# Antibody Fv edits against the FCP1 homology domain of TIM50

The target is the FCP1 homology domain of mitochondrial import inner membrane translocase subunit TIM50 from *Gibberella zeae*.

Target sequence (residues cited without a prefix): TFERPYTLCLSLDDLLIHSEWTREHGWRIAKRPGVDYFIRYLSQYYELVLFTTTPYATGEPVMRKLDPFRLILWPLYREATKFEDGEIVKDLSYLNRDLSKVIIIDTKAKHVRNQPDNAIILDPWKGDKDDKNLVNLIPFLEYI

Starting Fv (heavy chain H: and light chain L:, each numbered sequentially): VH: QVQLVQSGGGVVQPGRSLKLSCLASGYDFTYYAMNWVKQRPGRGLEWIGRILTSSGGTHYNQDFKDRFTISRDKSKNTLYLQMNSLRPEDTAVYYCARIFNISLSDWGQGTLVTVSS VL: DIQMTQSPSTLSASVGDRVTITCKASENVRIRLSWYQQKPGKAPKLLIYGIALLQTGVPSRFSGSGSGTDFTLTISSLQPDDFATYYCGQTASLPRTFGQGTKVEVK

Modelled complex:
Amino acid sequence: TFERPYTLCLSLDDLLIHSEWTREHGWRIAKRPGVDYFIRYLSQYYELVLFTTTPYATGEPVMRKLDPFRLILWPLYREATKFEDGEIVKDLSYLNRDLSKVIIIDTKAKHVRNQPDNAIILDPWKGDKDDKNLVNLIPFLEYI
Amino acid sequence: QVQLVQSGGGVVQPGRSLKLSCLASGYDFTYYAMNWVKQRPGRGLEWIGRILTSSGGTHYNQDFKDRFTISRDKSKNTLYLQMNSLRPEDTAVYYCARIFNISLSDWGQGTLVTVSS
Amino acid sequence: DIQMTQSPSTLSASVGDRVTITCKASENVRIRLSWYQQKPGKAPKLLIYGIALLQTGVPSRFSGSGSGTDFTLTISSLQPDDFATYYCGQTASLPRTFGQGTKVEVK
Repeated sequence: TFERPYTLCLSLDDLLIHSEWTREHGWRIAKRPGVDYFIRYLSQYYELVLFTTTPYATGEPVMRKLDPFRLILWPLYREATKFEDGEIVKDLSYLNRDLSKVIIIDTKAKHVRNQPDNAIILDPWKGDKDDKNLVNLIPFLEYI
Repeated sequence: QVQLVQSGGGVVQPGRSLKLSCLASGYDFTYYAMNWVKQRPGRGLEWIGRILTSSGGTHYNQDFKDRFTISRDKSKNTLYLQMNSLRPEDTAVYYCARIFNISLSDWGQGTLVTVSS
Repeated sequence: DIQMTQSPSTLSASVGDRVTITCKASENVRIRLSWYQQKPGKAPKLLIYGIALLQTGVPSRFSGSGSGTDFTLTISSLQPDDFATYYCGQTASLPRTFGQGTKVEVK
């Protein structure tokens, strides 16, 4: 039987995309530079999981466009989060995985506070089209 | 700016107890795990244990589990190490440290504990 | 428990030298490998996390490499400020463990 891969959990808002309201077009969604390559390349090394605070109704259409080949096989939306002490938590115990093999990348430490040892916290992406920080994570996330 | 300010050390006799403190500032204390690390004079680093500051859940290195207790006071942003039945080999500098981005990124200045007759 | 073994224990070097320190883990620690610098009377300071990522404020002459169980810290051109003891440490499992240290001292 094949051994389970290492798991990489990714937030959505301000990590992979950035949403803005515009007067002309309403809500516009920008893809972070390099996100298509990031997902495609890392899907070869990790079980990719989306873990977002975005509600299913809003997030699912975005993910259909962002990840049309469904390389992120397990999308978890707000409905899969817990509410503890007045705050949303992305509780990794929900994954039923060996947590020594799980990393979560988010932009807000409060979301990942139940398993802070598994978290990488990055600055939120606000739409800078010259951003290279997502692609620059790839060498870090690679493993043999 | 993250700061971890330690206190509570000193010279004590074998068999006695001591409680060390680590005051945290510059970040949201309850969002991160906190750790204690021991360093005997001229020796390397030895991890004692960690506490999840939100829940209070702990995990200890087996070598310390029976005599050392980690706790915290969320209202005071303070981490504690209770050391009981102290022995001469407990003579060391004790550091508190925060895990951030999968590493011990922030360290207190250290507290010297000397156990001797 | 994952045992971390560093070599050498002590290294004599001159300013300008390329310095290489190795760290071997008894089990695969994947990306959860960090390097720390410690000067006498001071707390350890994080230099490198995730095998190769420089902590903020760390000079670019420091670099990390390796994978799985075998890791290397390199100082490309040793500076006077770099004479110190270096430790590798892993956060892949509990208990967290460190190498025994490598002292880099003046030749």

All structures and binding outcomes here are computed predictions, and none has been tested by experiment.

## L:Gly50→Tyr

The first candidate carries L:Gly50→Tyr in CDR-L2, and computed binding goes down. Glycine only grazes Phe140, whereas tyrosine reaches Ile120 on a target strand. That gain comes with losses in the heavy chain: H:Asn101 leaves Ile120, H:Ile102 leaves Phe140, and H:Tyr31 leaves Arg113. The ring probably competes for space that CDR-H3 already uses. The starting Fv remains the parent sequence.

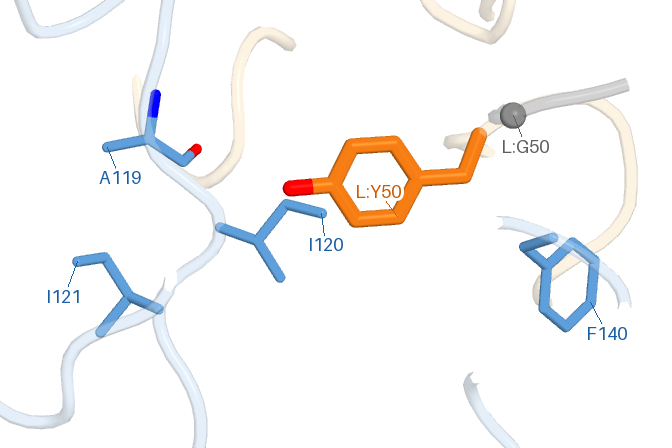
L:Gly50→Tyr is shown near Ala119, Ile120, Ile121 and Phe140, with the old side chain in gray, the new one in orange and target residues in blue. Throughout, dashed lines are the polar contacts of just the one model drawn; some don't hold up in repeat predictions, and the text doesn't count them.

## H:Leu52→Ala

With H:Leu52→Ala in CDR-H2, computed binding falls below that of the parent sequence. Leucine rests against Pro116, whose ring offers a small nonpolar surface, while alanine makes no lasting contact with the target. A methyl group appears too short to bridge the gap, and leucine stays.

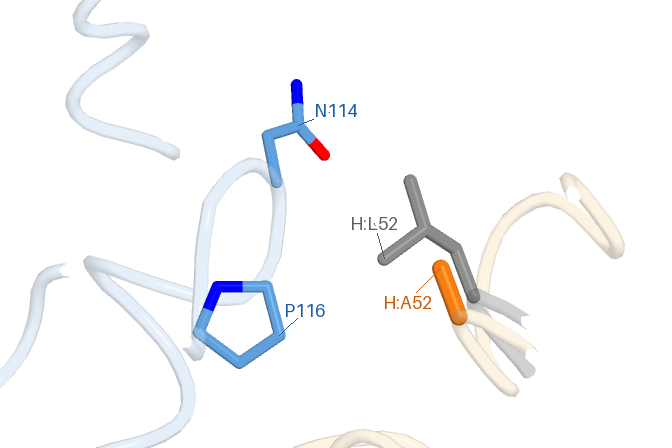
H:Leu52→Ala is shown with target residues Asn114 and Pro116.

## H:Ser54→Pro and L:Ile31→Arg

Combining H:Ser54→Pro with L:Ile31→Arg sends computed binding sharply down. In CDR-H2, proline brushes Arg113 much as serine does. In CDR-L1, isoleucine lies against Ile103 and Phe140, while arginine keeps Phe140 and trades Ile103 for Tyr143 and Ile144. L:Arg30 gains packing and a backbone hydrogen bond at Ser100, but the salt bridge from H:Arg50 to Asp117 disappears.

A charge in hydrophobic surroundings may be costly, as may a proline that constrains CDR-H2. The candidate cannot separate these effects, and neither edit is kept.

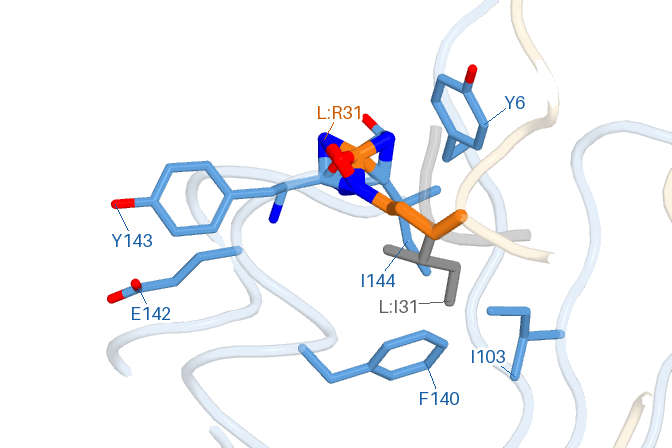
L:Ile31→Arg is shown among Tyr6, Ile103, Phe140, Glu142, Tyr143 and Ile144.

## H:Leu52→Ala and L:Gly50→Arg

This candidate pairs H:Leu52→Ala with L:Gly50→Arg, and computed binding drops steeply. The complex cannot be modelled reliably, so no new contacts can be assigned. In the parent sequence, the leucine covers Pro116 and the glycine sits at the edge of Phe140. Because the alanine edit alone costs less, arginine probably adds to the damage. As with tyrosine, a large side chain may lack room at L:50. Both edits are discarded.

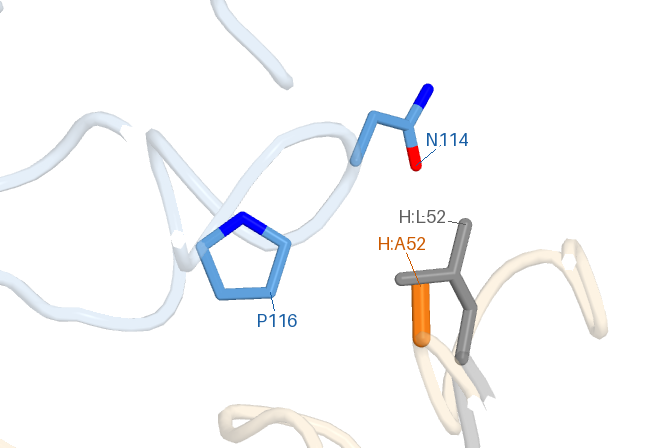
The site of H:Leu52→Ala is shown with Asn114 and Pro116.

## H:Tyr31→Glu and L:Leu53→Val

Computed binding goes far down when H:Tyr31→Glu accompanies L:Leu53→Val. The CDR-H1 tyrosine spans Ala109, Lys110 and Arg113. Glutamate retains Ala109 and Lys110 but loses Arg113, and it forms no salt bridge despite the nearby positive charges. In CDR-L2, valine still touches Phe140, as leucine does.

The broad aromatic ring may suit the aliphatic stems of lysine and arginine better than a carboxylate does, although the shorter valine could also contribute. The parent sequence is unchanged.

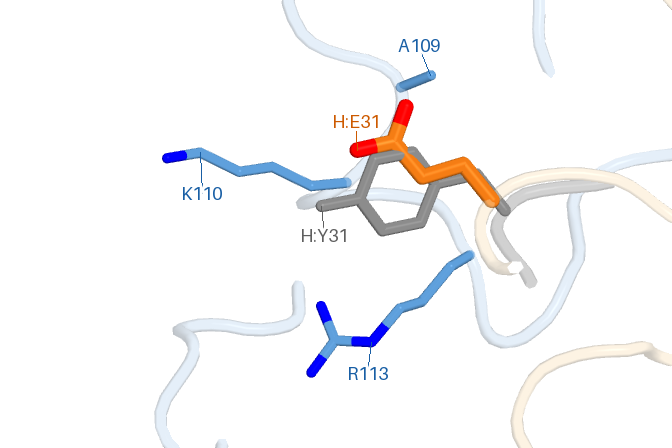
H:Tyr31→Glu is shown beside Ala109, Lys110 and Arg113.

## L:Ile31→Tyr and L:Leu53→Ile

The edits L:Ile31→Tyr and L:Leu53→Ile together lower computed binding. Tyrosine holds on to Ile103 but gives up Phe140, and neighboring L:Arg32 loses its hydrogen bond to the Val102 backbone. Isoleucine at L:53 preserves the contact with Phe140. The visible losses cluster in CDR-L1, which suggests that the rigid ring fits poorly there, though the edits are not tested separately. Neither is carried forward.

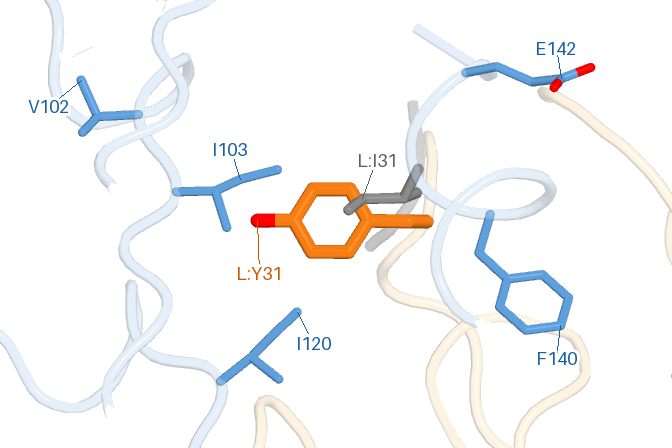
L:Ile31→Tyr is shown with Val102, Ile103, Ile120, Phe140 and Glu142.

## H:Ala33→Gly and L:Ala52→Ile

With H:Ala33→Gly and L:Ala52→Ile, computed binding goes up. Alanine at L:52 has no persistent target contact, whereas isoleucine reaches Pro139 and Phe140 in a helix and Tyr143 in the loop beyond. In CDR-H1, the alanine skims Pro116 and Asp117, and glycine skims only Pro116.

Covering proline and aromatic rings with a branched hydrocarbon is the more evident explanation, but a contribution from glycine cannot be excluded. Both edits enter the parent sequence.

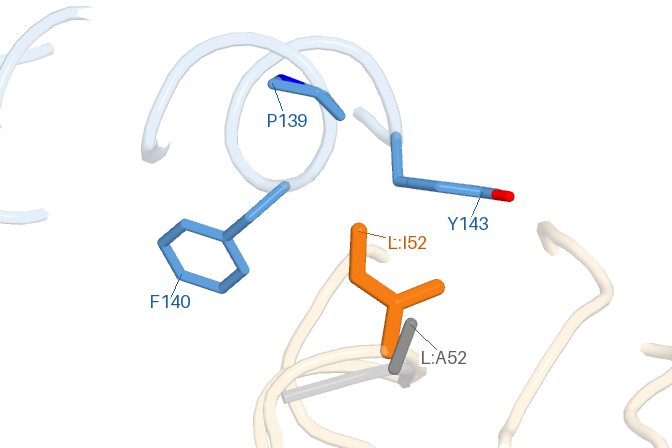
L:Ala52→Ile is shown next to Pro139, Phe140 and Tyr143.

## H:Ile102→Met and L:Arg96→Leu

A candidate carrying H:Ile102→Met and L:Arg96→Leu shows a decline in computed binding against the new parent sequence. In CDR-H3, isoleucine contacts Phe140, while methionine lies against Ile103, Asn118 and Ile120 instead. In CDR-L3, arginine forms a salt bridge with Asp117, and leucine has no stable contact at all. The methionine's wider reach apparently does not make up for leaving Phe140 and removing a charged partner from Asp117. Both edits are dropped.

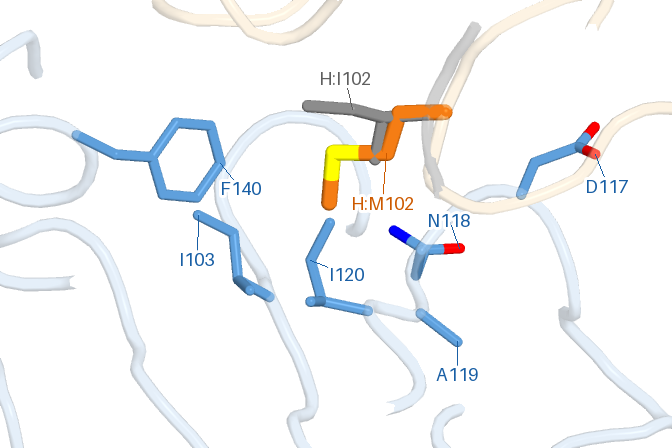
H:Ile102→Met is shown among Ile103, Asp117, Asn118, Ala119, Ile120 and Phe140.

## H:Asn101→Pro

The single edit H:Asn101→Pro in CDR-H3 brings a large fall in computed binding. Asparagine sits against Ile120 and hydrogen-bonds to the backbone of Ile121, while the proline candidate yields no dependable binding arrangement. Proline lacks both a side-chain amide and a backbone NH, and it restricts loop geometry. It probably removes an anchor that aligns CDR-H3 with the target strand. Asparagine is retained.

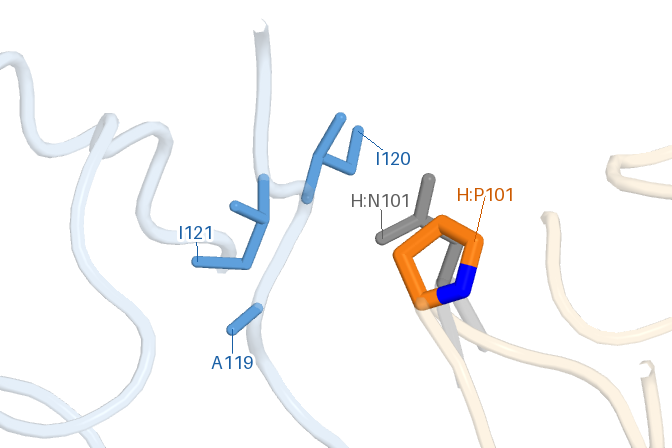
The site of H:Asn101→Pro is shown with Ala119, Ile120 and Ile121.

## H:Ile102→Asn and L:Arg32→Met

When H:Ile102→Asn is paired with L:Arg32→Met, computed binding goes down markedly. Asparagine exchanges the isoleucine's contact with Phe140 for a hydrogen bond to the Ala119 backbone. In CDR-L1, arginine hydrogen-bonds to the backbones of Val102 and Asp117, whereas methionine does not settle on the target.

The candidate thus places a polar group at a hydrophobic contact and a nonpolar group where a donor is used. Either mismatch could explain the result, and the parent sequence stands.

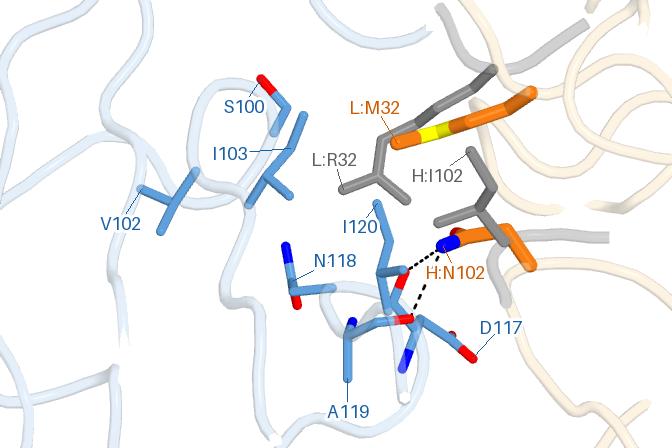
H:Ile102→Asn and L:Arg32→Met are shown with Ser100, Val102, Ile103, Asp117, Asn118, Ala119 and Ile120.

## H:Arg50→Asn and H:Ile99→Phe

Introducing H:Arg50→Asn and H:Ile99→Phe raises computed binding. The CDR-H2 arginine forms a salt bridge with Asp117, which asparagine only just reaches. In CDR-H3, phenylalanine presses against Asp117, as isoleucine does. Elsewhere, H:Tyr31 gains a hydrogen bond to Glu87, and L:Arg32 loses its bond to Val102.

These contacts do not fully explain the gain. The larger ring may fill the space better, while L:Arg96 still supplies a countercharge for Asp117. Neither edit can be credited alone, and both join the parent sequence.

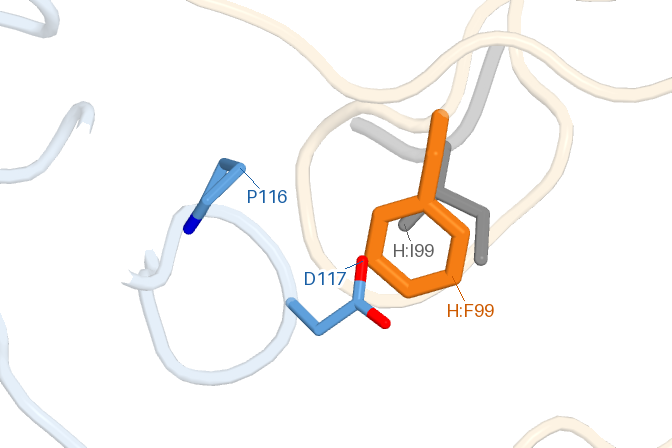
H:Ile99→Phe is shown beside Pro116 and Asp117.

## H:Leu52→Arg and H:Phe100→Leu

Computed binding decreases with H:Leu52→Arg and H:Phe100→Leu. Arginine gives up the leucine's contact with Pro116 and instead lies along Asn114, hydrogen-bonding to its backbone. In CDR-H3, leucine meets Ile121 as phenylalanine does, but with a smaller side chain. The bond between H:Tyr31 and Glu87 is also lost. As with alanine at H:52, uncovering Pro116 is a plausible cost, although the edit at H:100 may share responsibility. Neither is adopted.

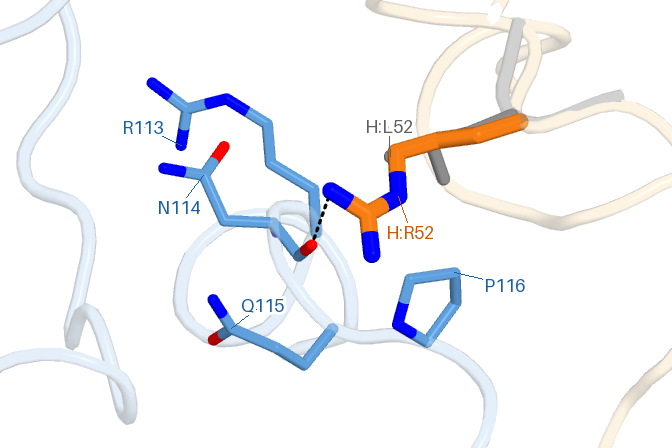
H:Leu52→Arg is shown with Arg113, Asn114, Gln115 and Pro116.

## L:Ile31→Met

On its own, L:Ile31→Met moves computed binding up. In the current parent sequence, isoleucine contacts Ile103, Phe140, Tyr143 and Ile144. Methionine keeps all but Ile144 and adds a backbone-to-backbone hydrogen bond with Tyr143. L:Arg30 takes over the contact with Ile144, while L:Ser67 leaves Tyr143.

A flexible, unbranched side chain probably fills the hydrophobic site while letting the CDR-L1 backbone approach the target. The edit is carried forward.

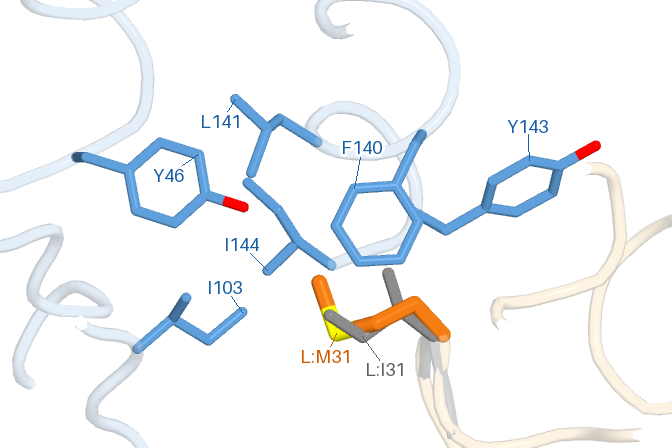
L:Ile31→Met is shown among Tyr46, Ile103, Phe140, Leu141, Tyr143 and Ile144.

## L:Met31→Phe and L:Ile52→Val

The pair L:Met31→Phe and L:Ile52→Val pulls computed binding far below that of the parent sequence. Phenylalanine retains Ile103 and Phe140 but loses both the packing and the backbone bond that methionine makes with Tyr143. Valine gives up the isoleucine's contacts with Pro139 and Phe140 and scarcely reaches Tyr143. L:Ser67 returns to Tyr143, evidently without compensating.

Both edits preserve hydrophobicity, so side-chain shape and reach are the likely causes. Methionine and isoleucine stay.

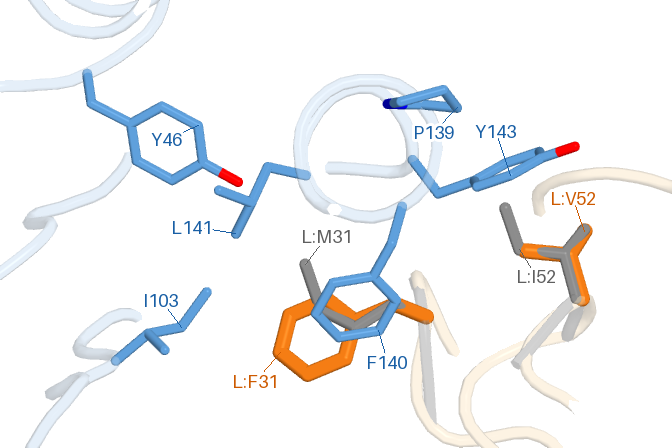
L:Met31→Phe and L:Ile52→Val are shown with Tyr46, Ile103, Pro139, Phe140, Leu141 and Tyr143.

## L:Leu53→Ser

After L:Leu53→Ser, computed binding goes down. Leucine lies against Phe140, whereas the small, polar serine makes no sustained contact. Adjacent L:Ile52 also loses Phe140, although L:Ser67 gains Tyr143. The leucine therefore seems both to cover the aromatic ring and to help position its neighbor, and it is kept.

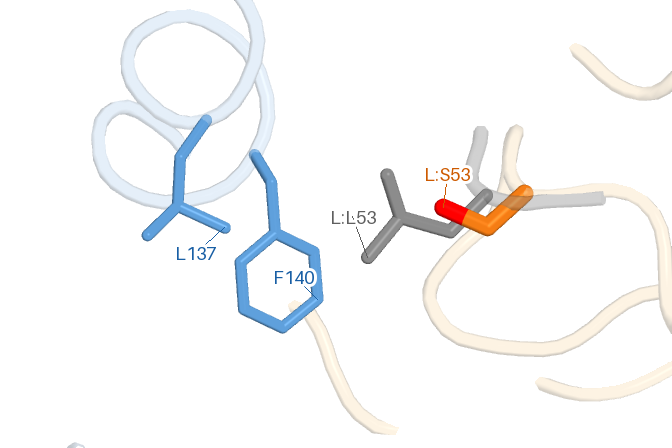
L:Leu53→Ser is shown near Leu137 and Phe140.

## H:Leu52→His and L:Leu53→Ile

With H:Leu52→His and L:Leu53→Ile, computed binding holds roughly level. Histidine maintains the leucine's contact with Pro116 and adds a hydrogen bond to the Arg113 backbone. Isoleucine at L:53 continues to meet Phe140. Preserved packing at both sites may explain the tolerance, though opposing effects could cancel. The extra bond brings no evident net gain, and the parent sequence is retained.

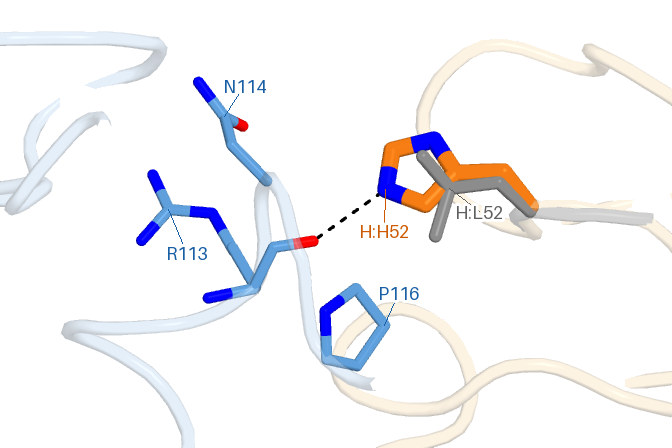
H:Leu52→His is shown with Arg113, Asn114 and Pro116.

## Final design

The best design carries H:Ala33→Gly, H:Arg50→Asn, H:Ile99→Phe, L:Ile31→Met and L:Ala52→Ile. Its computed binding is far above that of the starting Fv, and its interface is predicted with confidence.

Final sequence: VH: QVQLVQSGGGVVQPGRSLKLSCLASGYDFTYYGMNWVKQRPGRGLEWIGNILTSSGGTHYNQDFKDRFTISRDKSKNTLYLQMNSLRPEDTAVYYCARFFNISLSDWGQGTLVTVSS VL: DIQMTQSPSTLSASVGDRVTITCKASENVRMRLSWYQQKPGKAPKLLIYGIILLQTGVPSRFSGSGSGTDFTLTISSLQPDDFATYYCGQTASLPRTFGQGTKVEVK

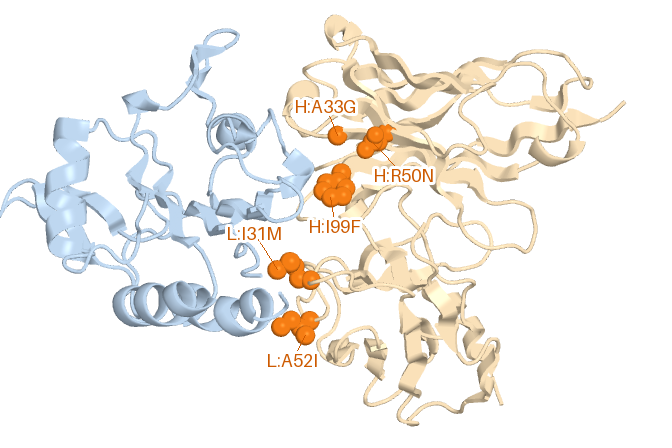
The whole final complex is shown with the target in pale blue, the binder in pale orange and side chains that differ from the start as orange spheres.

## What the predictions favor

The predictions favor aliphatic coverage of the surface formed by Ile103, Pro139, Phe140 and Tyr143. This comes from flexible methionine at L:31, isoleucine at L:52, and leucine or perhaps isoleucine at L:53. In CDR-H3, they favor H:Asn101 bonded to the Ile121 backbone, flanked by hydrophobic H:Phe100 on Ile121 and H:Ile102 on Ile120 and Phe140.

Around Asp117, the preferred arrangement combines a salt bridge from L:Arg96, a backbone hydrogen bond from L:Arg32 and packing from H:Phe99, with the H:Arg50 salt bridge dispensable in that setting. H:52 needs a side chain that covers Pro116, and H:Tyr31 spans Ala109, Lys110 and Arg113 while bonding to Glu87.

The clearest changes to avoid are proline at H:101, bulk at L:50, and small residues at H:52 or L:53. Aromatic or charged residues at L:31, valine at L:52, glutamate at H:31, and replacement of H:Ile102, L:Arg32 or L:Arg96 also accompany lower computed binding, although that evidence comes only from paired edits.